# Shaping a minibinder to a bacterial YopX family protein

The starting design is a 92-residue minibinder that lays its first helix and part of its β-sheet against a bacterial YopX family protein. All structures and binding effects here are a model's predictions, presumably reasonable guesses, and none is a measurement.

Target: MTREIKFRGKRVDTGEWVFGYFAYISDGTTEHKKIPVIFTGDTGYNLYEELVIKRFEVIPETVGQYTGLKDKNGKEIYERDILRLKCVLLNDLGQSNAYYRYEVIEWYQSPYNIGWRIRNGSLTMMIKPSALKTMKAEVFGNIHDNPELLKEIK

Starting design: MSEVEKRIENLRDLIFTLAAQNDDTYDFDIDLGKYFFHIEGRGNKKVEDFRTFVINKPMKVRIIDNTDPTKTTTTEDKISLRELAEFLRRLQ

Folding the sequences together gives this model.
Amino acid sequence: MTREIKFRGKRVDTGEWVFGYFAYISDGTTEHKKIPVIFTGDTGYNLYEELVIKRFEVIPETVGQYTGLKDKNGKEIYERDILRLKCVLLNDLGQSNAYYRYEVIEWYQSPYNIGWRIRNGSLTMMIKPSALKTMKAEVFGNIHDNPELLKEIK
Amino acid sequence: MSEVEKRIENLRDLIFTLAAQNDDTYDFDIDLGKYFFHIEGRGNKKVEDFRTFVINKPMKVRIIDNTDPTKTTTTEDKISLRELAEFLRRLQ
């Protein structure tokens, strides 16, 4: 089974998210500058009535890949989403308490691991579907829209 | 609290969470530069005295020692969270 390969990015003209297929393409100048765009798969016509595949220039820092993972509500998790994760603590009396952590999901590669992870300092937890289910993972935002949630990340 | 103690506390909390919720397996990486740890374990909520079980249950731990970058060594052993914590403290 192959995960869907797709991306999101914020349009430079509106600041709104667009979803689809990422590429660098020529800006059409003689300098051959490459600009980052997302193609939505739709078609349209330019001012010269030529058929074009719709594309939107995006802010490169906001471009993120679909991880192939979904949160507890079925929401697709994208690179640099902020996940709310439910954690359990056992106190000295053997009682469990729950609290929430907010963690950023990022691409990670090491000698032994490659994939999506959450990180707290030097400690990295690799993301598996079972862990997301166990921790009741929920997309609460992303680093681009919700910088205030980064204050909750330790 | 020291950085190493914070690391140990975070690792413990995540392992308790995953094990308590009947997660099948879990794995972590700890990258300390000259030492790299890959840690692999499995949860089991069905045991009596769950806290003691999780702390003392052996996990597969692989250690890459890069203190001499021309001679990287790798060891693998079954060690508990208690033993790993002691090892991490000695490295600071």

Along the binder's first helix, Leu11, Leu14, Thr17 and Leu18 cover a largely hydrophobic target surface formed by Cys87, Leu123, Met125, Ala131 and Met135. The binder's Phe16 and Phe50 meet target Leu90, while its sheet residues Phe36 and Ile64 rest against target Tyr112. Each step mutates the best design so far, called the reference, and is compared with it.

## Step 1: T17F, Y26Q and F36H

Together, T17F, Y26Q and F36H are predicted to be very harmful. The model cannot place this variant reliably. In the reference, binder Thr17 fits against target Cys87 and Met135 and hydrogen-bonds to the backbone of Val88. Phenylalanine lacks the hydroxyl and needs more room, a plausible cause, but the binder also exchanges the ring touching target Tyr112 for a more polar one. Binder Tyr26 has no steady contact to lose.

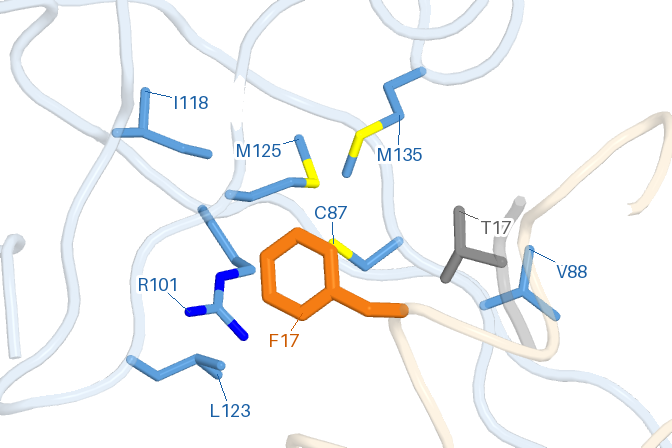
T17F overlaid on the earlier pose near target Cys87, Val88 and Met135, with the old side chain gray, the new one orange and target residues blue. In every panel, a dashed line is a polar contact in that particular model; only those that persist from model to model count as bonds in the text.

## Step 2: N10Y, D31N and R62K

With N10Y, D31N and R62K, computed binding goes down. Yet binder Tyr10 lies against target Arg101, Asn120 and Leu123, which asparagine only grazes. Binder Asn31 gains contact with target Tyr108 and hydrogen bonds to Asn113 and the Thr124 backbone, while position 62 still makes no steady contact. These gains do not explain the decline.

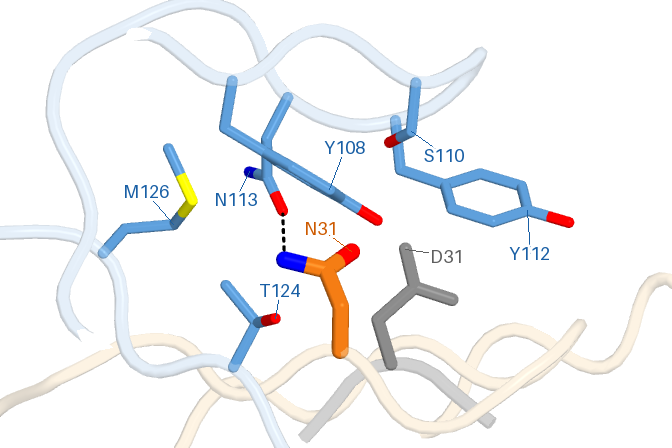
D31N near target Tyr108, Asn113 and Thr124, with the old binder overlaid on the new pose.

## Step 3: D31A, L32F and T74A

The variant carrying D31A, L32F and T74A underperforms in silico. None of the original residues steadily touches the target, and among their replacements only Ala31 brushes it, at Thr124. The contacts offer no clear cause, though an effect on the binder's own fold is possible.

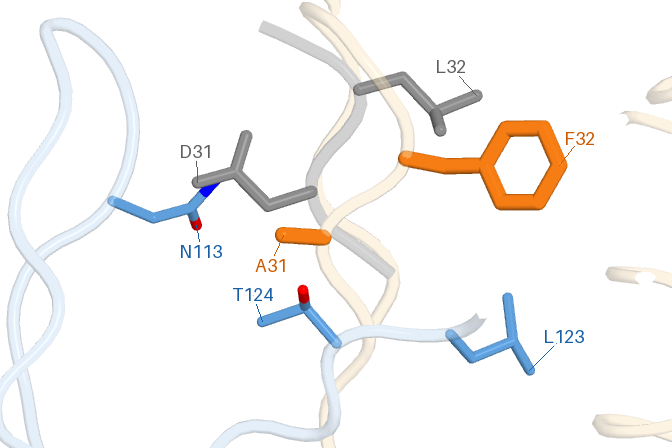
D31A and L32F near target Asn113, Leu123 and Thr124, with the old binder overlaid on the new pose.

## Step 4: F36P

F36P alone sends computed binding sharply down. No dependable pose remains. Binder Phe36, in the second strand, normally leans on target Tyr112. Proline removes both the aromatic ring and a backbone hydrogen-bond donor, so the cost could come from lost packing, a distorted strand, or both.

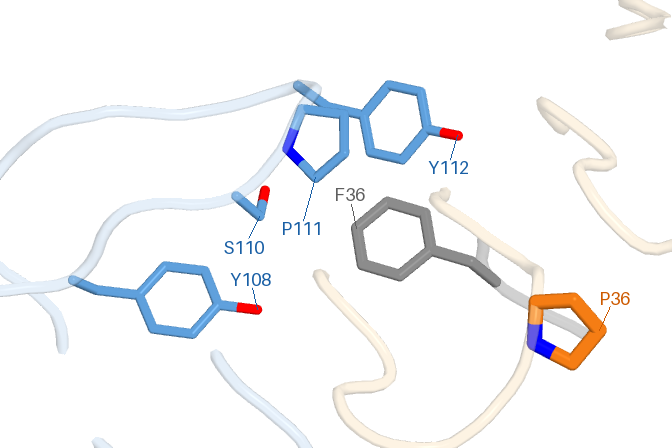
F36P near target Ser110, Pro111 and Tyr112.

## Step 5: L11E, Q21E and D29I

Combining L11E, Q21E and D29I is predicted to be severely harmful. The binder's placement becomes uncertain. In the reference, its Leu11 touches target Leu123, its Gln21 touches Thr134, and its Asp29 skims Asn113 and Thr124. Putting a charge against leucine is chemically unfavorable, which makes L11E a suspect, although its effect is not isolated.

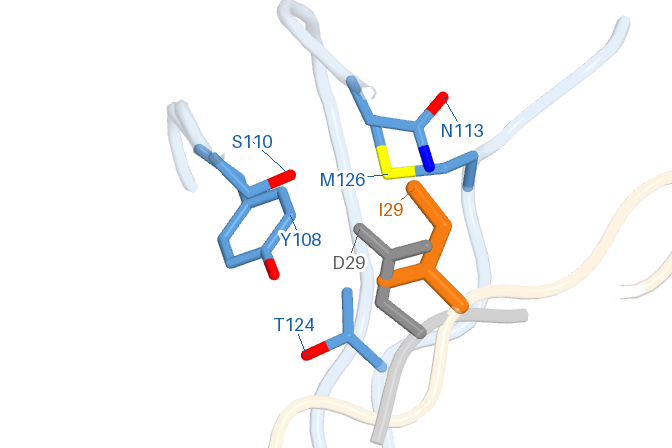
D29I overlaid on the earlier pose near target Tyr108, Asn113 and Thr124.

## Step 6: L18W

L18W is predicted to be harmless, with no clear benefit. Binder Trp18 keeps the leucine's contacts with target Ala131 and Thr134 but loses Met135, while binder Arg7 and Asn10 gain hydrogen bonds to the target backbone. This end of the helix apparently has room for a larger hydrophobic group.

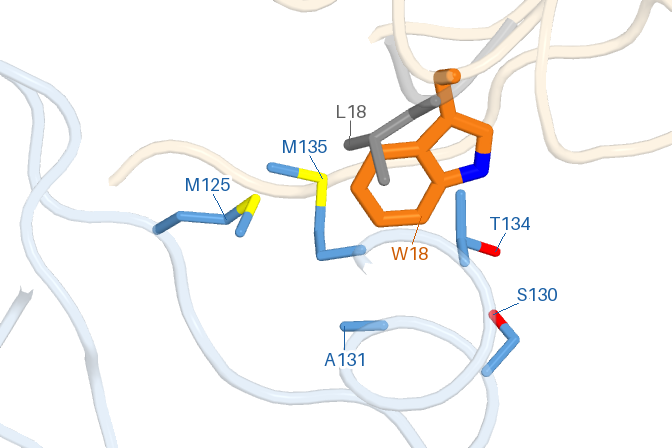
L18W beside target Ala131, Thr134 and Met135.

## Step 7: F50V

With F50V, computed binding goes up substantially, and the variant becomes the reference. Position 50, in the binder's second helix, touches target Leu90 both before and after. The differences lie elsewhere: binder Asn10 and Asn22 gain hydrogen bonds to target Arg101 and Thr134, respectively, and binder Asp24 takes over from Asp27 in the salt bridge to target Lys128. The smaller side chain may let the whole binder settle more favorably.

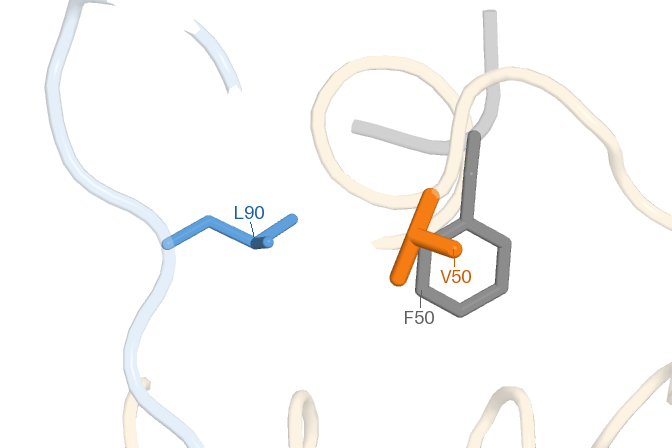
F50V beside target Leu90.

## Step 8: D31G

D31G underperforms the new reference in silico. The binder shifts, and the backbone of its residue 31 pairs with target Thr124 instead of Ser122. Binder Asn22 and Asp24 lose their polar links to the target, although the Asp27 salt bridge returns. Flexible glycine may loosen the strand, but asparagine and alanine here also accompanied declines, so aspartate itself may matter.

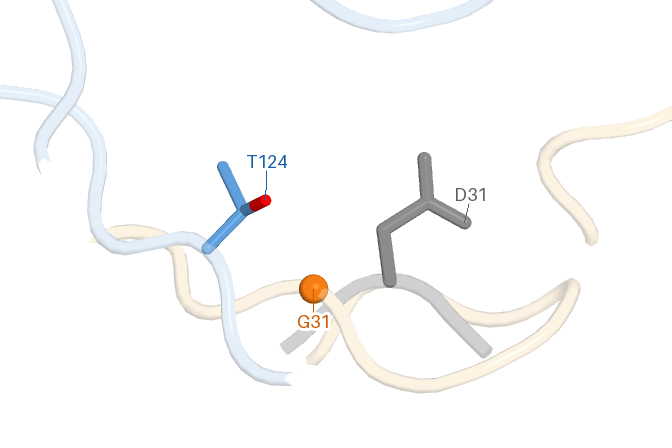
D31G near target Thr124, with the old binder overlaid on the new pose.

## Step 9: L11F, L14A and D27A

Computed binding falls steeply with L11F, L14A and D27A. The model finds no convincing arrangement of the two proteins. In the reference, binder Leu11 grazes target Leu123, Leu14 covers Met125, and Asp27 lies against Met126 and forms a salt bridge to Arg117. Alanine would remove much of the packing at positions 14 and 27, but no single cause can be assigned.

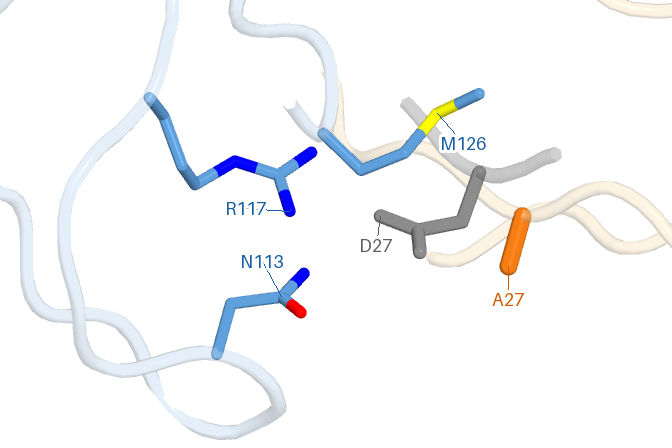
D27A overlaid on the earlier pose near target Asn113, Arg117 and Met126.

## Step 10: D13N, F28Y and F36L

The set D13N, F28Y and F36L underperforms by a wide margin in silico. The binder moves, and its Asn13 lacks the aspartate's hydrogen bond to target Tyr99. Binder Tyr28 keeps target Met125 but trades Leu123 for Ala131. Binder Leu36 only brushes target Asn113, whereas phenylalanine covers Ser110, Pro111 and Tyr112. Every replacement at position 36 has accompanied a large decline, suggesting that its ring is valuable.

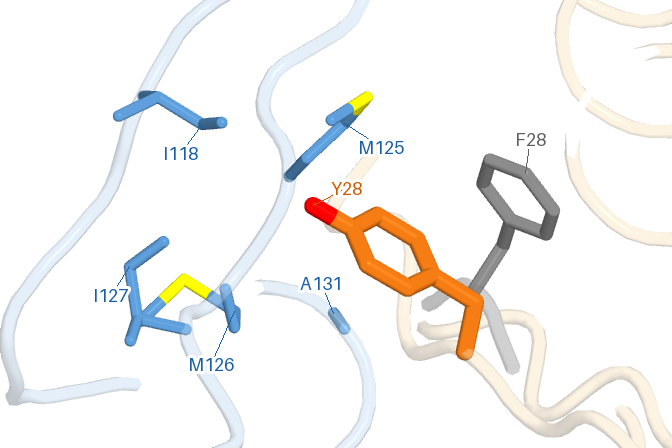
F28Y near target Met125 and Ala131, with the old binder overlaid on the new pose.

## Step 11: L18I, Q21W and F28I

L18I, Q21W and F28I are jointly predicted to be very harmful. In an altered pose, binder Ile18 touches target Met125 and Ala131 but loses Thr134 and Met135, and binder Ile28 loses target Leu123. Binder Trp21 leaves target Thr134 for Lys86, Cys87, Val88 and Ala98, while binder Asp24 loses its polar partners. The new tryptophan contacts may come at the expense of the overall fit.

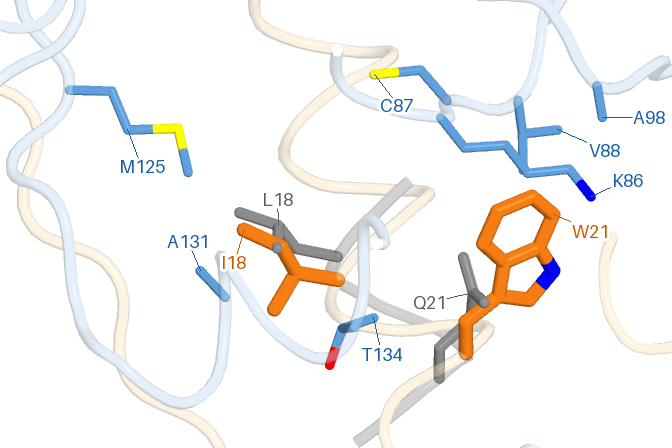
L18I and Q21W near target Lys86, Cys87, Val88, Met125, Ala131 and Thr134.

## Step 12: F16M, L18E and F28W

After F16M, L18E and F28W, computed binding drops heavily. The pose again changes. Binder Met16 retains target Leu90, but binder Glu18, though hydrogen-bonded to target Thr134, gives up Ala131 and Met135. A carboxylate probably suits that greasy patch poorly. Binder Trp28 also loses target Leu123, as tyrosine and isoleucine did, hinting that phenylalanine fits best, although position 28 never changes alone.

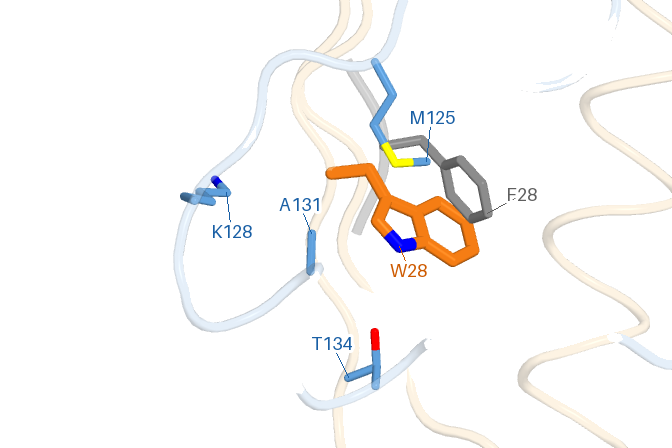
F28W near target Met125 and Ala131, with the old binder overlaid on the new pose.

## Step 13: T25S, D27I and R62H

The combination T25S, D27I and R62H outperforms the reference in silico and replaces it, keeping F50V. Binder Ser25 retains a hydrogen bond to target Lys128, and binder His62 touches target Tyr112 as arginine did. Binder Ile27 gives up the links to target Arg117 but preserves packing and backbone pairing with Met126. Isoleucine favors strands and suits a methionine neighbor, which may help. The first helix also gains contacts with target Arg101, Asn120 and Leu123, and the credit belongs to the mutations as a group.

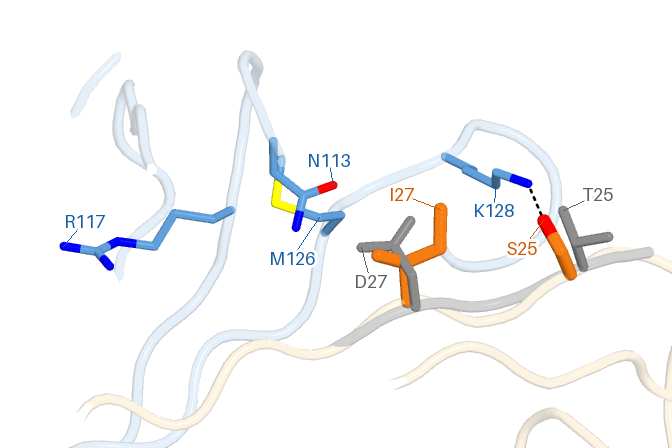
D27I and T25S near target Arg117, Met126 and Lys128.

## Step 14: D29E

D29E leaves computed binding essentially unchanged, so the reference stands. Like aspartate, binder Glu29 hydrogen-bonds to target Tyr108, Ser110 and Asn113 and pairs with the Thr124 backbone, though its packing moves from Tyr108 to Asn113. The site seems to accommodate either length of acidic side chain.

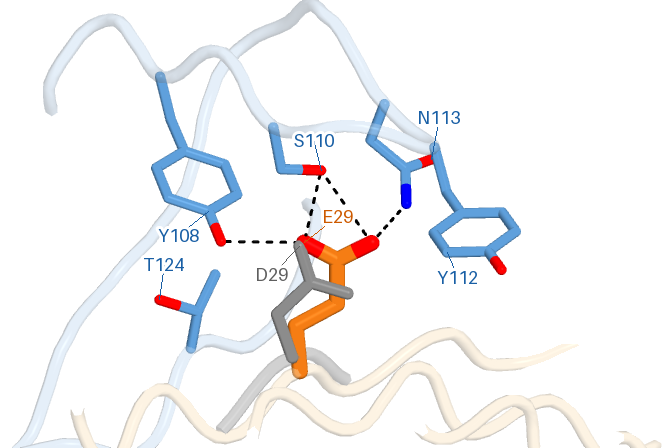
D29E among target Tyr108, Ser110, Asn113 and Thr124.

## Step 15: L14V

On its own, L14V is predicted to be very harmful. Binder Leu14 reaches from the first helix to target Arg101 and Met125, whereas valine only skims these and Met135. Binder Phe16 also loses target Ser96. Hydrophobicity alone appears insufficient without leucine's reach, a reading consistent with the L14A variant in step 9.

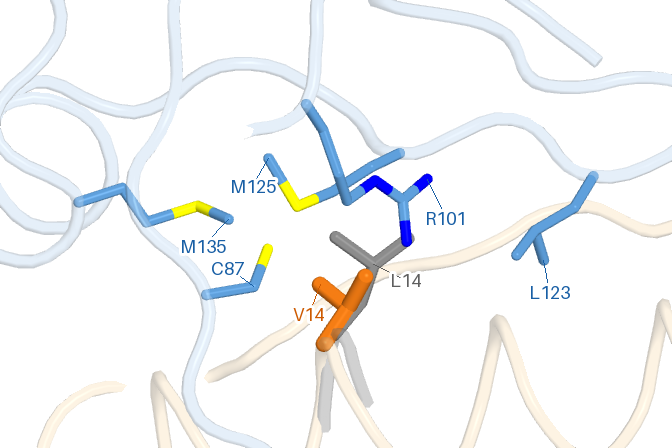
L14V near target Arg101, Met125 and Met135.

## Step 16: D24E, I55V and I64Y

Computed binding goes down with D24E, I55V and I64Y. In the binder's loop, Glu24 keeps target Ser130 but loses the salt bridge to Lys128. Binder Tyr64 makes only glancing contact with target Pro111 and Tyr112, where isoleucine sits snugly, and position 55 has no steady contact either way. Both larger side chains may be poorer geometric matches.

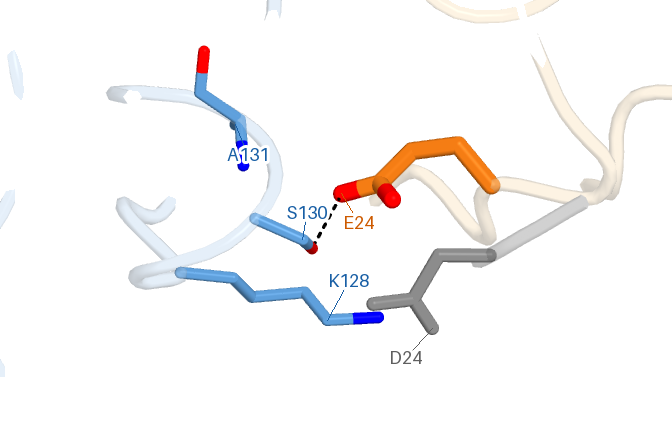
D24E near target Lys128 and Ser130.

## Step 17: D13V, F16V and D29L

Taken together, D13V, F16V and D29L are predicted to be neutral, and are not carried forward. Binder Val13 trades its hydrogen bond to target Tyr99 for packing against Cys87 and Tyr99, while binder Val16 keeps target Val88 and Leu90 but loses Ser96. Binder Leu29 replaces side-chain hydrogen bonds with packing on target Tyr108, Thr124 and Met126, retaining the backbone pairing. Hydrophobic contact may offset these losses, along with weaker contact from binder Phe36 and His38.

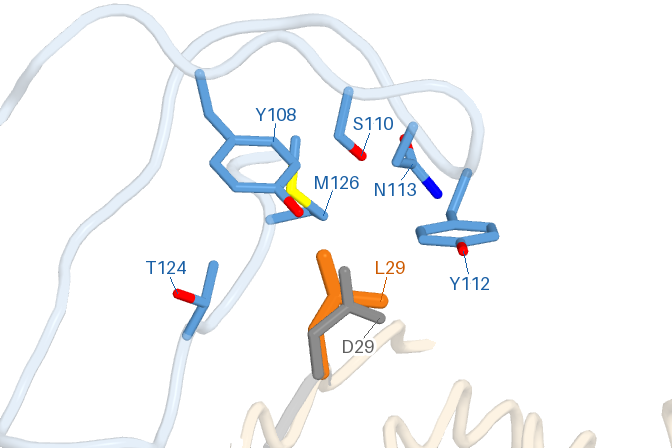
D29L near target Tyr108, Thr124 and Met126.

## What this target asks of a binder

The best design overall comes from step 13 and carries T25S, D27I, F50V and R62H. It far outperforms the start in silico, with a confidently modelled interface.

Final design: MSEVEKRIENLRDLIFTLAAQNDDSYIFDIDLGKYFFHIEGRGNKKVEDVRTFVINKPMKVHIIDNTDPTKTTTTEDKISLRELAEFLRRLQ

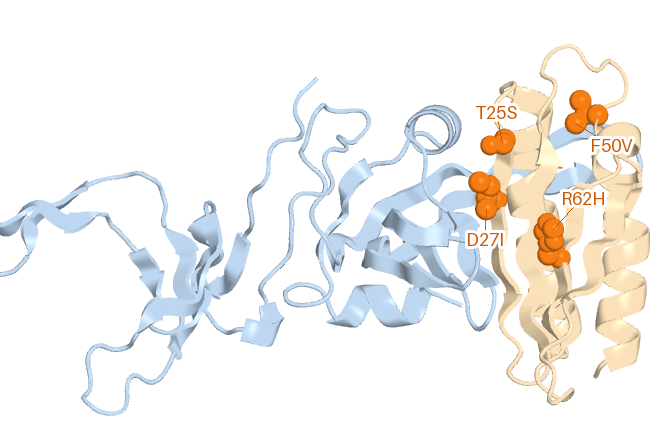
The final complex, with the target pale blue, the binder pale orange and side chains that differ from the start shown as orange spheres.

The predictions favor a helix that covers the target's hydrophobic surface around Leu123, Met125 and Met135. On the binder, this calls for leucine at 14, a sizeable hydrophobe at 18 and, on less direct evidence, Leu11 and Thr17. Beside target Leu90, valine is strongly preferred to phenylalanine at binder position 50.

They also favor a strand paired with the target backbone at Ser122, Thr124 and Met126, with binder Ile27, Phe28 and Asp31. Binder position 29 accepts an acid or, alongside other mutations, leucine. Binder Phe36 and Ile64 suit the target's Pro111–Tyr112 loop, and the short acid Asp24 suits target Lys128 and Ser130.

The changes to avoid are shortening binder Leu14, placing proline at 36 or glycine at 31, and probably putting charges at 11 or 18. Added contacts are no guarantee of better predicted binding, especially when they come with a shift away from this pose.